A minibinder for a Pseudomonadota hydrolase, edit by edit

How does the starting design sit on its target? The target is a hydrolase from Pseudomonadota, and the binder is a small protein of three helices. Every structure and outcome described here is computed, not measured, so experiments could tell a different story.

Target sequence: MTDPRRLLVIEEARGWLGTPYHHMGRVKGAGTDCLMMLAEIYEAADVVPEIEVPFYSPDWHLHRDAERYLEGMMQYACEIEGPPQPGDIALFKFGRCFAHGAIVIEWPRVIHAWYNAGVLYADATQPQLTGRPVRFFDPFV

Starting design: MITKKDLKRFIEFYFYHRDNQEEVKANPGLFLTEEEFLKGLSKALKEKGMTLEEFEKIAKKLQ

The two are predicted to dock like this:
Amino acid sequence: MTDPRRLLVIEEARGWLGTPYHHMGRVKGAGTDCLMMLAEIYEAADVVPEIEVPFYSPDWHLHRDAERYLEGMMQYACEIEGPPQPGDIALFKFGRCFAHGAIVIEWPRVIHAWYNAGVLYADATQPQLTGRPVRFFDPFV
Amino acid sequence: MITKKDLKRFIEFYFYHRDNQEEVKANPGLFLTEEEFLKGLSKALKEKGMTLEEFEKIAKKLQ
């Protein structure tokens, strides 16, 4: 790890473990979705400023406009081609767009907010995530 | 204790859930039941030094 804030991101993400899933929720321990969790974690680690996110539809797997919201969030990060480092963002394609974000802990291990489950560790090689197109972003630029 | 930013986030979360019950009921996997919502909110507020009762008094003034 080259940027010390990578450790802060990972420690913050671990503090979110067990937060229930709630569309557009941004409250550690009370409720979050995958997009809002990322916004709060990187802000807490002083990687991004406070980001105000406009309303987006709760039907995440039919989000034709979901890339616009995530692309707006990703204006603070650069896409990378190589293996991701701890603290990087993994963005998975669900349906027609890249609509599901996760924080890389040690690839393929991530932390993400999963619908009907909340914030938990996941492994990108397991059935929920495996075989999906994925793009990686470095927010520490 | 509770920061201005934290309070803003709690208020936004509280009103979103309360004001969008049709969507909440239509999407049980994307939202919490009323009981789960209040329990989680109460726990998160307590960690910031505020009871749910205190919080609801503040929130009701903003309606």
């Amino acid at each position: 790890m080259t940027d010390p804030r990578r450790l802060l991101v990972i420690e913050e993400a671990r503090g979110w473990l067990g937060t229930p899933y709630h569309h557009m929720g941004r409250v550690k321990g009370a409720g979050t979705d995958c997009l809002m969790m990322l916004a709060e974690i990187y802000e807490a680690a002083d990687v991004v400023p406070e980001i105000e996110v406009p309303f987006y539809s709760p039907d995440w797997h039919l989000h034709r406009d979901a890339e616009r919201y995530l692309e707006g969030m990703m204006q603070y990060a650069c896409e990378i081609e190589g293996p991701p480092q701890p603290g990087d963002i993994a963005l998975f394609k669900f349906g027609r767009c890249f609509a599901h974000g996760a924080i890389v802990i040690e690839w393929p291990r991530v932390i993400h907010a999963w619908y009907n489950a909340g914030v938990l560790y996941a492994d990108a090689t397991q059935p929920q995530l495996t075989g999906r197109p994925v793009r990686f972003f470095d927010p520490f630029v | 204790m509770i920061t201005k930013k934290d309070l803003k986030r709690f208020i936004e979360f509280y009103f979103y859930h309360r004001d969008n019950q049709e969507e909440v009921k239509a999407n049980p996997g994307l939202f919490l039941t009323e009981e789960e919502f209040l329990k989680g909110l109460s726990k998160a507020l307590k960690e910031k030094g505020m009871t749910l009762e205190e919080f609801e008094k503040i929130a009701k003034k903003l309606q």

The binder's first helix does much of the work. Its Lys5, Lys8 and Arg9 form salt bridges with the target's Glu40, Glu43 and Glu50, though Arg9 also sits close to the target's Arg26, a like charge. Further along, Phe10 packs on the target's Val27, Phe13 on His22, Gly25, Val27, Ala30 and Gly31, and Tyr16 on His22 and Phe55, while His17 hydrogen-bonds to His22. In the second helix, Glu23 lies against the target's Pro58. The binder's loop, Gly29 to Leu32, covers target residues Pro20 to His23, Pro58, Tyr115 and Asn116. The third helix only skims the target.

1. What do Y16F, G40A and L41V do together? In the starting design, which is the first baseline, Tyr16 packs on the target's His22 and Phe55, while Gly40 and Leu41 have only slight contact near Ala30. The combination is predicted to be beneficial, and all three edits are carried forward. Phe16 now also reaches the target's Met24, and Ala40 packs on Ala30; Val41 changes little. Losing a polar hydroxyl among mostly nonpolar neighbors may help at position 16, but the three edits are not separated.

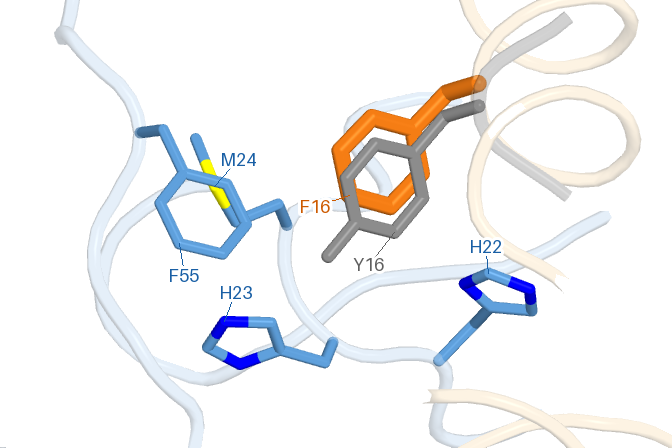
Close-up of Y16F, with the old side chain in gray, the new one in orange and the target's His22, His23, Met24 and Phe55 in blue. Each close-up shows one of several predicted models, with close polar atoms joined by dashes; the text follows the consensus of the predictions, so the two can differ.

2. Can more polar side chains serve at two contact positions, through F13Y and A40R? Phe13 packs across the target's His22, Gly25, Val27, Ala30 and Gly31, and Ala40 touches Ala30. This design is predicted to bind more tightly, and both edits join the baseline. Tyr13 keeps all the packing and adds a hydrogen bond to the backbone of Ala30. Arg40 packs on Pro20 and Ala30 and hydrogen-bonds to the backbone of Gly18. Arginine's longer reach may account for part of the gain.

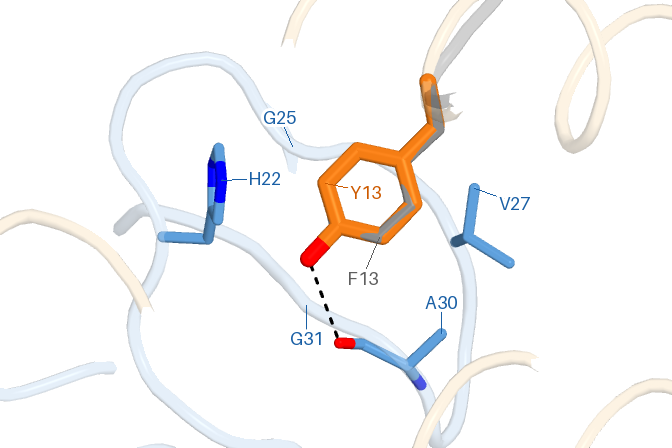
Close-up of F13Y, with the target's His22, Gly25, Val27, Ala30 and Gly31.

3. What follows from M1G and E23L? Met1 has no steady contact with the target, while Glu23, in the second helix, rests its charged side chain against Pro58. The pair is computed to be favorable, and the baseline takes on both edits. Gly1 still touches nothing, but Leu23 packs on both Phe55 and Pro58. A nonpolar side chain probably suits these two nonpolar neighbors better than a charged one does.

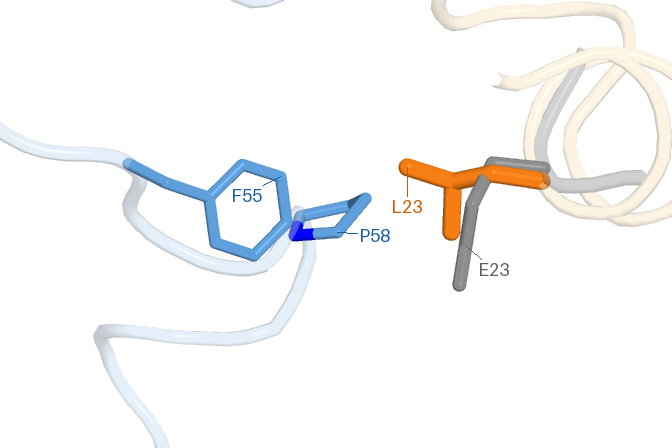
Close-up of E23L, with the target's Phe55 and Pro58.

4. How does the baseline respond to F31Y, F37L and A44L? Phe31 packs on the target's His22 and His23 from the loop; in the third helix, Phe37 has slight contact with His22, and Ala44 with Lys28 and Ala30. Computed binding goes down sharply, so the baseline stays as it was. Tyr31 keeps its two histidines, and Leu44 gains packing on Gly29 and Ala30. Elsewhere, though, Phe16 loses His22 and Met24, and His17 loses its hydrogen bond to His22. These losses fit the drop, but which edit causes them is unclear.

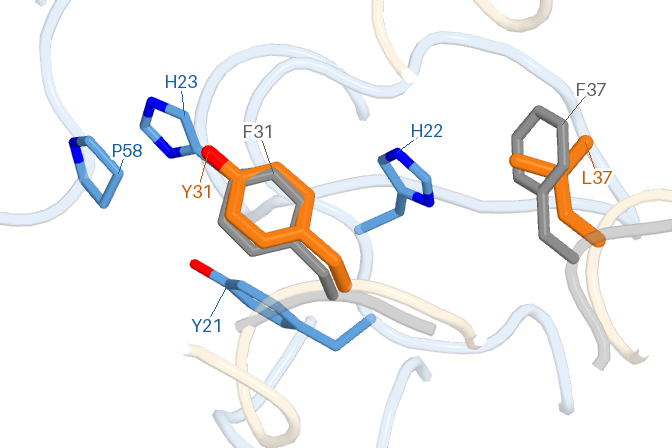
Close-up of F31Y and F37L, with the target's Tyr21, His22, His23 and Pro58.

5. What if three contact residues change at once, by F10M, Y13R and L23F? Phe10 packs on the target's Val27, Tyr13 on the surface from His22 to Gly31, and Leu23 on Phe55 and Pro58. The design is predicted to be strongly deleterious, and none of the edits is kept. The model no longer settles on a reliable placement, so there are no new contacts to interpret. Putting a charged arginine where Tyr13 packs, close to the target's own Arg26, is one plausible cause.

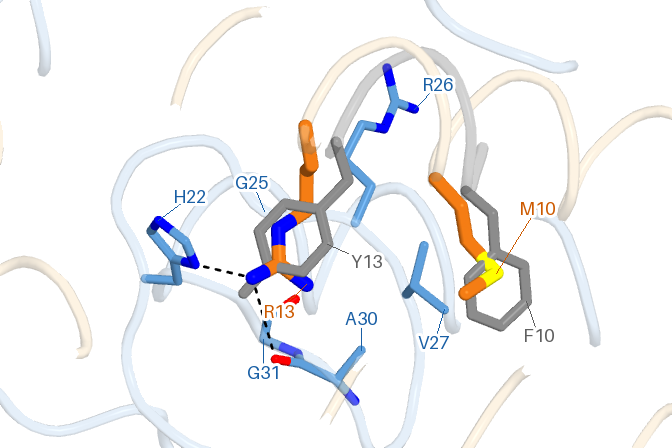
Close-up of Y13R and F10M, with the target's His22, Gly25, Arg26, Val27, Ala30 and Gly31.

6. Does the baseline depend on its earlier changes, as tested by G1M, F16Y and R40G? Gly1 touches nothing, Phe16 packs on the target's His22, Met24 and Phe55, and Arg40 holds the backbone of Gly18 while packing on Pro20 and Ala30. The reversal is predicted to weaken binding greatly, and the baseline is unchanged. Tyr16 keeps its packing and adds His23, whereas Gly40 does little more than graze Gly29 and Ala30. The missing arginine contacts are a likely contributor, though the restored hydroxyl at position 16 could matter too.

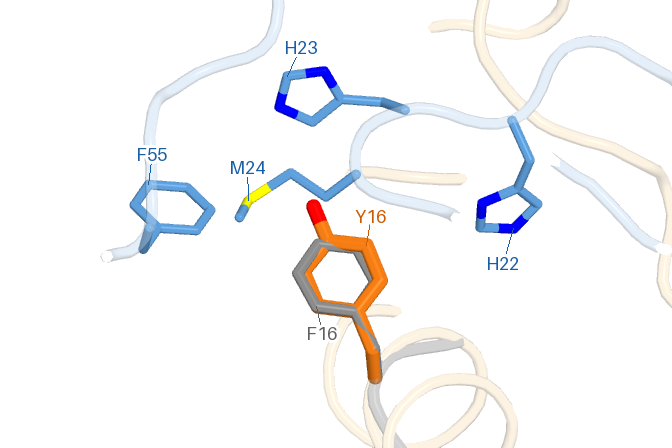
Close-up of F16Y, with the target's His22, His23, Met24 and Phe55.

7. How particular is the loop about shape, as probed by L30I and F31H? Leu30 packs on the target's Tyr21, Pro58 and Tyr115 and pairs backbone to backbone with His23; Phe31 packs on His22 and His23. This version is computed to be highly unfavorable and is set aside. Yet Ile30 keeps every contact and adds packing on His23, and His31 still covers both histidines. The contacts therefore do not explain the result, although histidine's greater polarity may cost something at position 31.

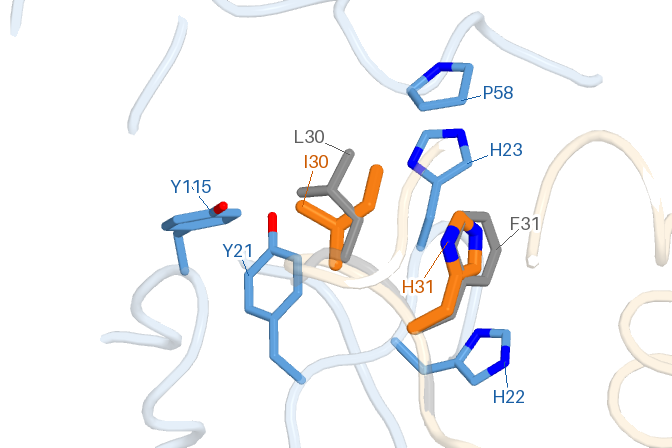
Close-up of L30I and F31H, with the target's Tyr21, His22, His23, Pro58 and Tyr115.

8. Are close relatives good enough, in the form of R9K, Y13F and L23V? Arg9 bridges the target's Glu40 and Glu50 and packs on Arg26, Tyr13 combines broad packing with its hydrogen bond to Ala30, and Leu23 covers Phe55 and Pro58. The trio is predicted to bind much more weakly, so the baseline holds. Lys9 bridges Glu40 and Glu43 instead, Phe13 keeps the packing without the hydrogen bond, and Val23 reaches only Pro58. Valine's smaller size may leave Phe55 poorly covered, but the edits' shares are unknown.

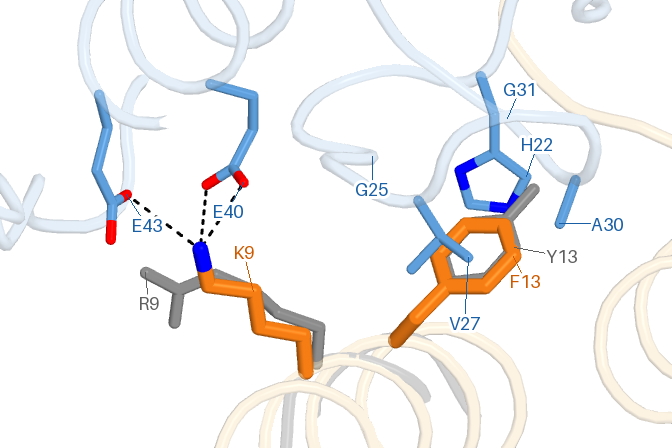
Close-up of Y13F and R9K, with the target's His22, Gly25, Val27, Ala30, Gly31, Glu40 and Glu43.

9. What do Y13L, N27K and F31K bring? Tyr13 has its broad packing and hydrogen bond, Asn27 has slight contact with the target's Pro58, and Phe31 packs on His22 and His23. Computed binding goes down by a large margin, and the edits are dropped. Leu13 still packs on His22, Val27 and Ala30, and Lys27 gains Tyr21, Pro58 and Tyr115. Lys31, however, has no steady contact, and Leu30 loses its backbone pairing along with Pro58 and Tyr115. A charged, non-aromatic side chain is probably a poor substitute for Phe31.

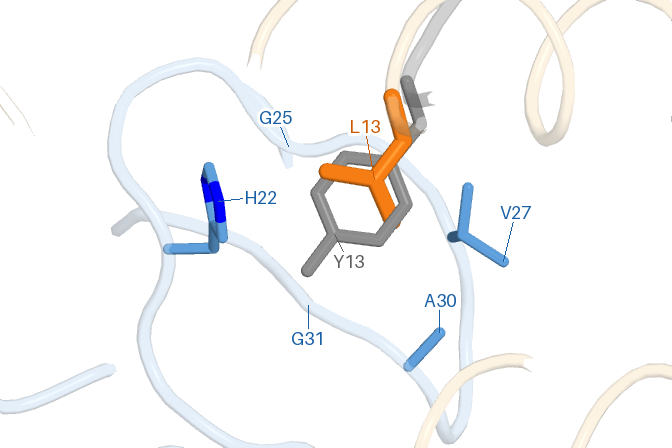
Close-up of Y13L, with the target's His22, Gly25, Val27, Ala30 and Gly31.

10. Can the design manage with R9H and L23D? Arg9 forms salt bridges with the target's Glu40 and Glu50, and Leu23 packs on Phe55 and Pro58. The pair is predicted to be deleterious, by a plain rather than a large margin, and the baseline remains. His9 packs only on Arg26, and Asp23 only on Pro58. The loss of both salt bridges offers a simple partial explanation, since histidine is often uncharged.

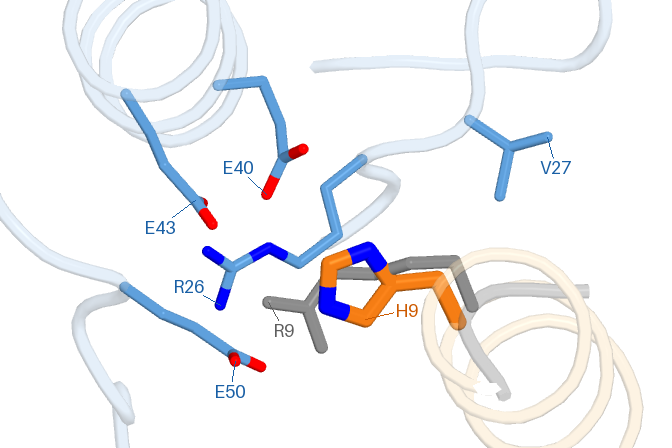
Close-up of R9H, with the target's Arg26, Val27, Glu40, Glu43 and Glu50.

11. What if two leucines give way, through L23P and L30A? Leu23 covers the target's Phe55 and Pro58, while Leu30 packs on Tyr21, Pro58 and Tyr115 and pairs with the backbone of His23. The design is predicted to lose a great deal of binding, and neither edit is adopted. Pro23 merely skims its old neighbors. Ala30 packs on Pro58 alone, and its backbone hydrogen-bonds to His22 instead. The likely cost is nonpolar packing, which both replacements reduce.

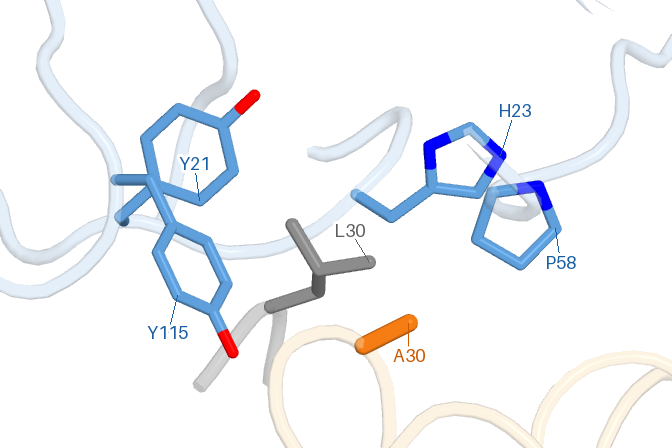
Close-up of L30A, with the target's Tyr21, His23, Pro58 and Tyr115.

12. How does the first helix take F10N, Y13F and H17R? Phe10 packs on the target's Val27, Tyr13 packs widely and hydrogen-bonds to Ala30's backbone, and His17 hydrogen-bonds to His22. The outcome is computed to be very unfavorable, leaving the baseline in place. Asn10 still touches Val27, Phe13 keeps its packing, and Arg17 keeps the bond to His22; Leu32 loses His22. So the contacts explain little, though polar asparagine is probably a weaker partner for Val27 than phenylalanine is.

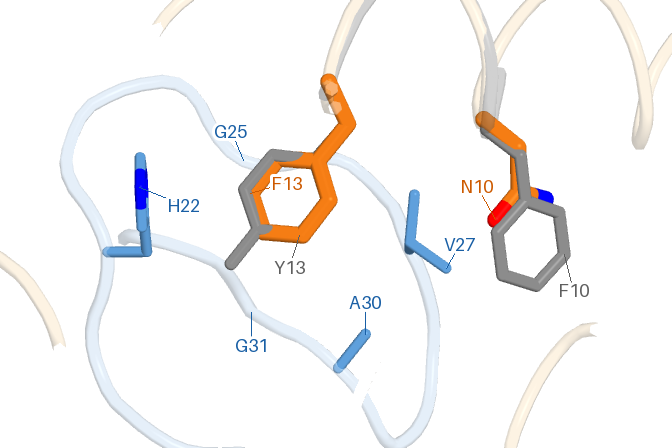
Close-up of Y13F and F10N, with the target's His22, Gly25, Val27, Ala30 and Gly31.

13. What happens in the loop with G29L and F31S? Gly29 lies lightly against the target's Tyr21, Tyr115 and Asn116, and Phe31 packs on His22 and His23. The double edit is predicted to weaken binding severely, and the baseline does not change. No trustworthy placement emerges, so its contacts cannot be read. Small, polar serine cannot replace the aromatic packing of Phe31, which may be part of the problem.

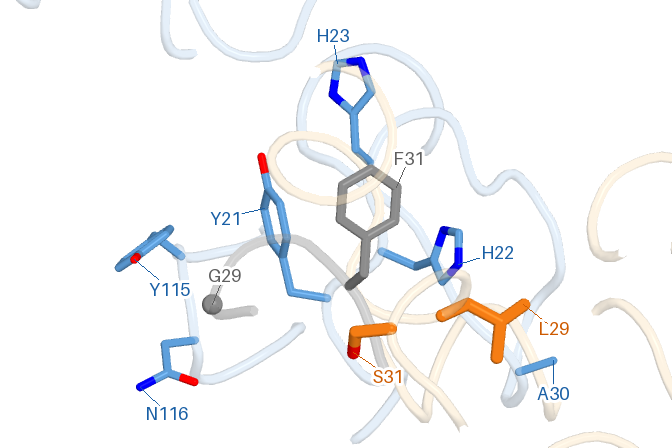
Close-up of F31S and G29L, the variant laid onto the earlier design's pose, with the target's Tyr21, His22, His23, Ala30, Tyr115 and Asn116.

14. Does anything change with Y13L and A26R? Tyr13 packs on five target residues and hydrogen-bonds to the backbone of Ala30, while Ala26 has no steady contact. The design is predicted to be neutral, so the baseline is retained. Leu13 keeps His22, Val27 and Ala30 but gives up Gly25, Gly31 and the hydrogen bond; Arg26 on the binder touches nothing steadily. Leucine's nonpolar bulk may supply enough of what this patch needs.

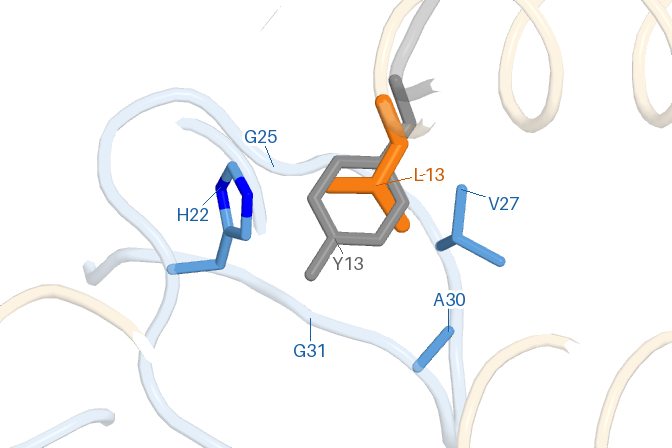
Close-up of Y13L, with the target's His22, Gly25, Val27, Ala30 and Gly31.

15. And if position 13 becomes polar, in Y13Q with N27L? Tyr13 starts with the same broad contacts, and Asn27 has slight contact with the target's Pro58. Computed binding falls steeply, and the baseline stands. Gln13 hydrogen-bonds to the backbone of Arg26 but no longer packs on Ala30, while Leu27 packs on Pro58. Phe16, His17 and Leu23 each lose a contact as well. Glutamine's polarity is probably a poor match for this mostly nonpolar patch, although N27L may share the blame.

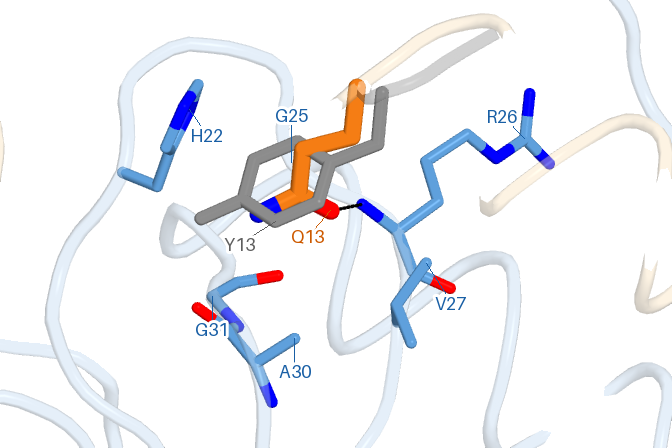
Close-up of Y13Q, with the target's His22, Gly25, Arg26, Val27, Ala30 and Gly31.

16. What does reversing charge do, in R9E and R40E? Arg9 bridges the target's Glu40 and Glu50, and Arg40 holds the backbone of Gly18 and packs on Pro20 and Ala30. The design is predicted to be severely deleterious, and the edits go no further. The model finds no dependable arrangement to examine. Glu9 would bring negative charge toward the target's glutamates, so repulsion is a reasonable inference.

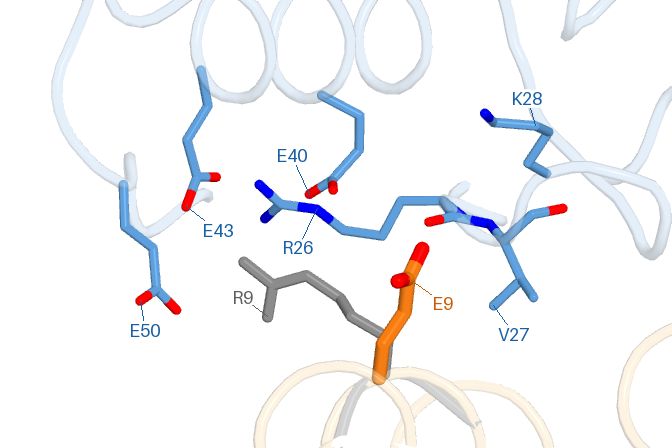
Close-up of R9E, the variant laid onto the earlier design's pose, with the target's Arg26, Val27, Lys28, Glu40, Glu43 and Glu50.

17. Is there room for larger aromatics, with F10W, Y13W and R40F? Phe10 packs on the target's Val27, Tyr13 on the stretch from His22 to Gly31, and Arg40 on Pro20 and Ala30 while bonding to Gly18's backbone. This design is computed to bind far more weakly, and the baseline is kept. Its placement is too uncertain to yield contacts. Tryptophan's extra bulk may not fit where the smaller aromatics do, but the edits cannot be told apart.

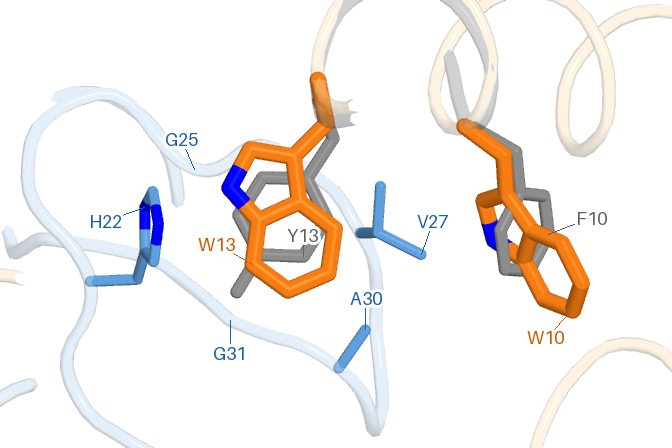
Close-up of Y13W and F10W, with the target's His22, Gly25, Val27, Ala30 and Gly31.

18. What is the effect of R9K, L32A and A44R? Arg9 forms its two salt bridges, Leu32 packs on the target's Pro20 and His22, and Ala44 lies lightly near Lys28 and Ala30. Together they are predicted to be strongly unfavorable, and the baseline persists. Again the model gives no placement firm enough to interpret. Arg44 would add positive charge near the target's Lys28, which may contribute.

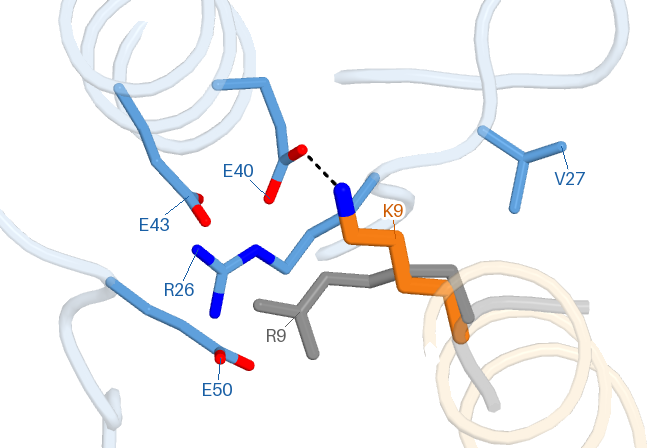
Close-up of R9K, with the target's Arg26, Val27, Glu40, Glu43 and Glu50.

19. Can asparagine stand in for two neighbors, through F16N and H17N? Phe16 packs on the target's His22, Met24 and Phe55, and His17 hydrogen-bonds to His22. The pair is predicted to weaken binding greatly, so neither edit is kept. Asn16 has no steady contact, and Asn17 only brushes His22. Tyr13 gains a hydrogen bond to His22, but Arg40 loses its bond to Gly18. The loss of a large nonpolar side chain at position 16 is a likely factor.

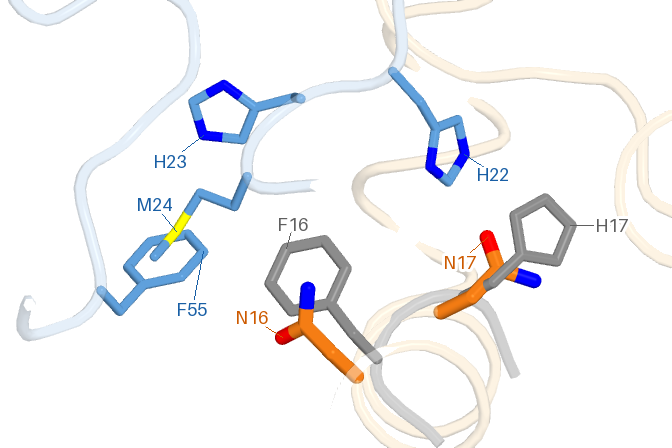
Close-up of F16N and H17N, with the target's His22, His23, Met24 and Phe55.

Which design stands at the end? It is the one carrying M1G, F13Y, Y16F, E23L, G40R and L41V, and it is predicted to bind far more tightly than the starting design.

Final design: GITKKDLKRFIEYYFFHRDNQELVKANPGLFLTEEEFLKRVSKALKEKGMTLEEFEKIAKKLQ

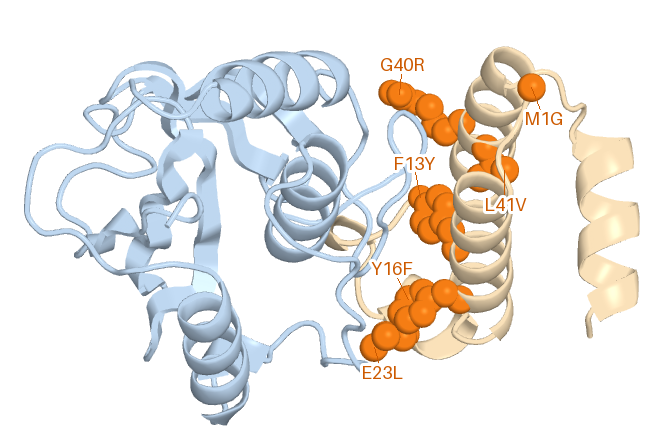
The whole final complex, with the target in pale blue, the binder in pale orange and the side chains that differ from the start as orange spheres.

What, then, does this target want from a binder? The predictions favor positive charge facing Glu40, Glu43 and Glu50, supplied by Lys5, Lys8 and Arg9. At position 9, arginine is preferred in every comparison with lysine, histidine or glutamate, though other edits always came along.

Next to that charge, the target's surface from His22 to Gly31 favors nonpolar or aromatic packing. Phenylalanine is the best choice seen at positions 10 and 16. Position 13 takes tyrosine, and leucine looks equally acceptable in one design; arginine, glutamine and tryptophan appear only in designs that fare much worse. His17 is best kept, since both designs that change it are predicted to weaken binding.

Around Phe55 and Pro58, leucine at position 23 is favored over the original glutamate, and no other residue tried there does as well. In the loop, Leu30, Phe31 and Leu32 are best left alone. Even the mild changes L30I and F31Y appear in designs predicted to be much weaker, for reasons the contacts do not settle. At position 40, arginine is favored for its reach to Gly18 and Pro20, over glycine, glutamate or phenylalanine.

What is best avoided is negative charge near the target's glutamates, polar replacements within the nonpolar patches, and loss of bulk in the loop. Because nearly every design combines several edits, these are leanings of the predictions, and single edits would be needed to separate them.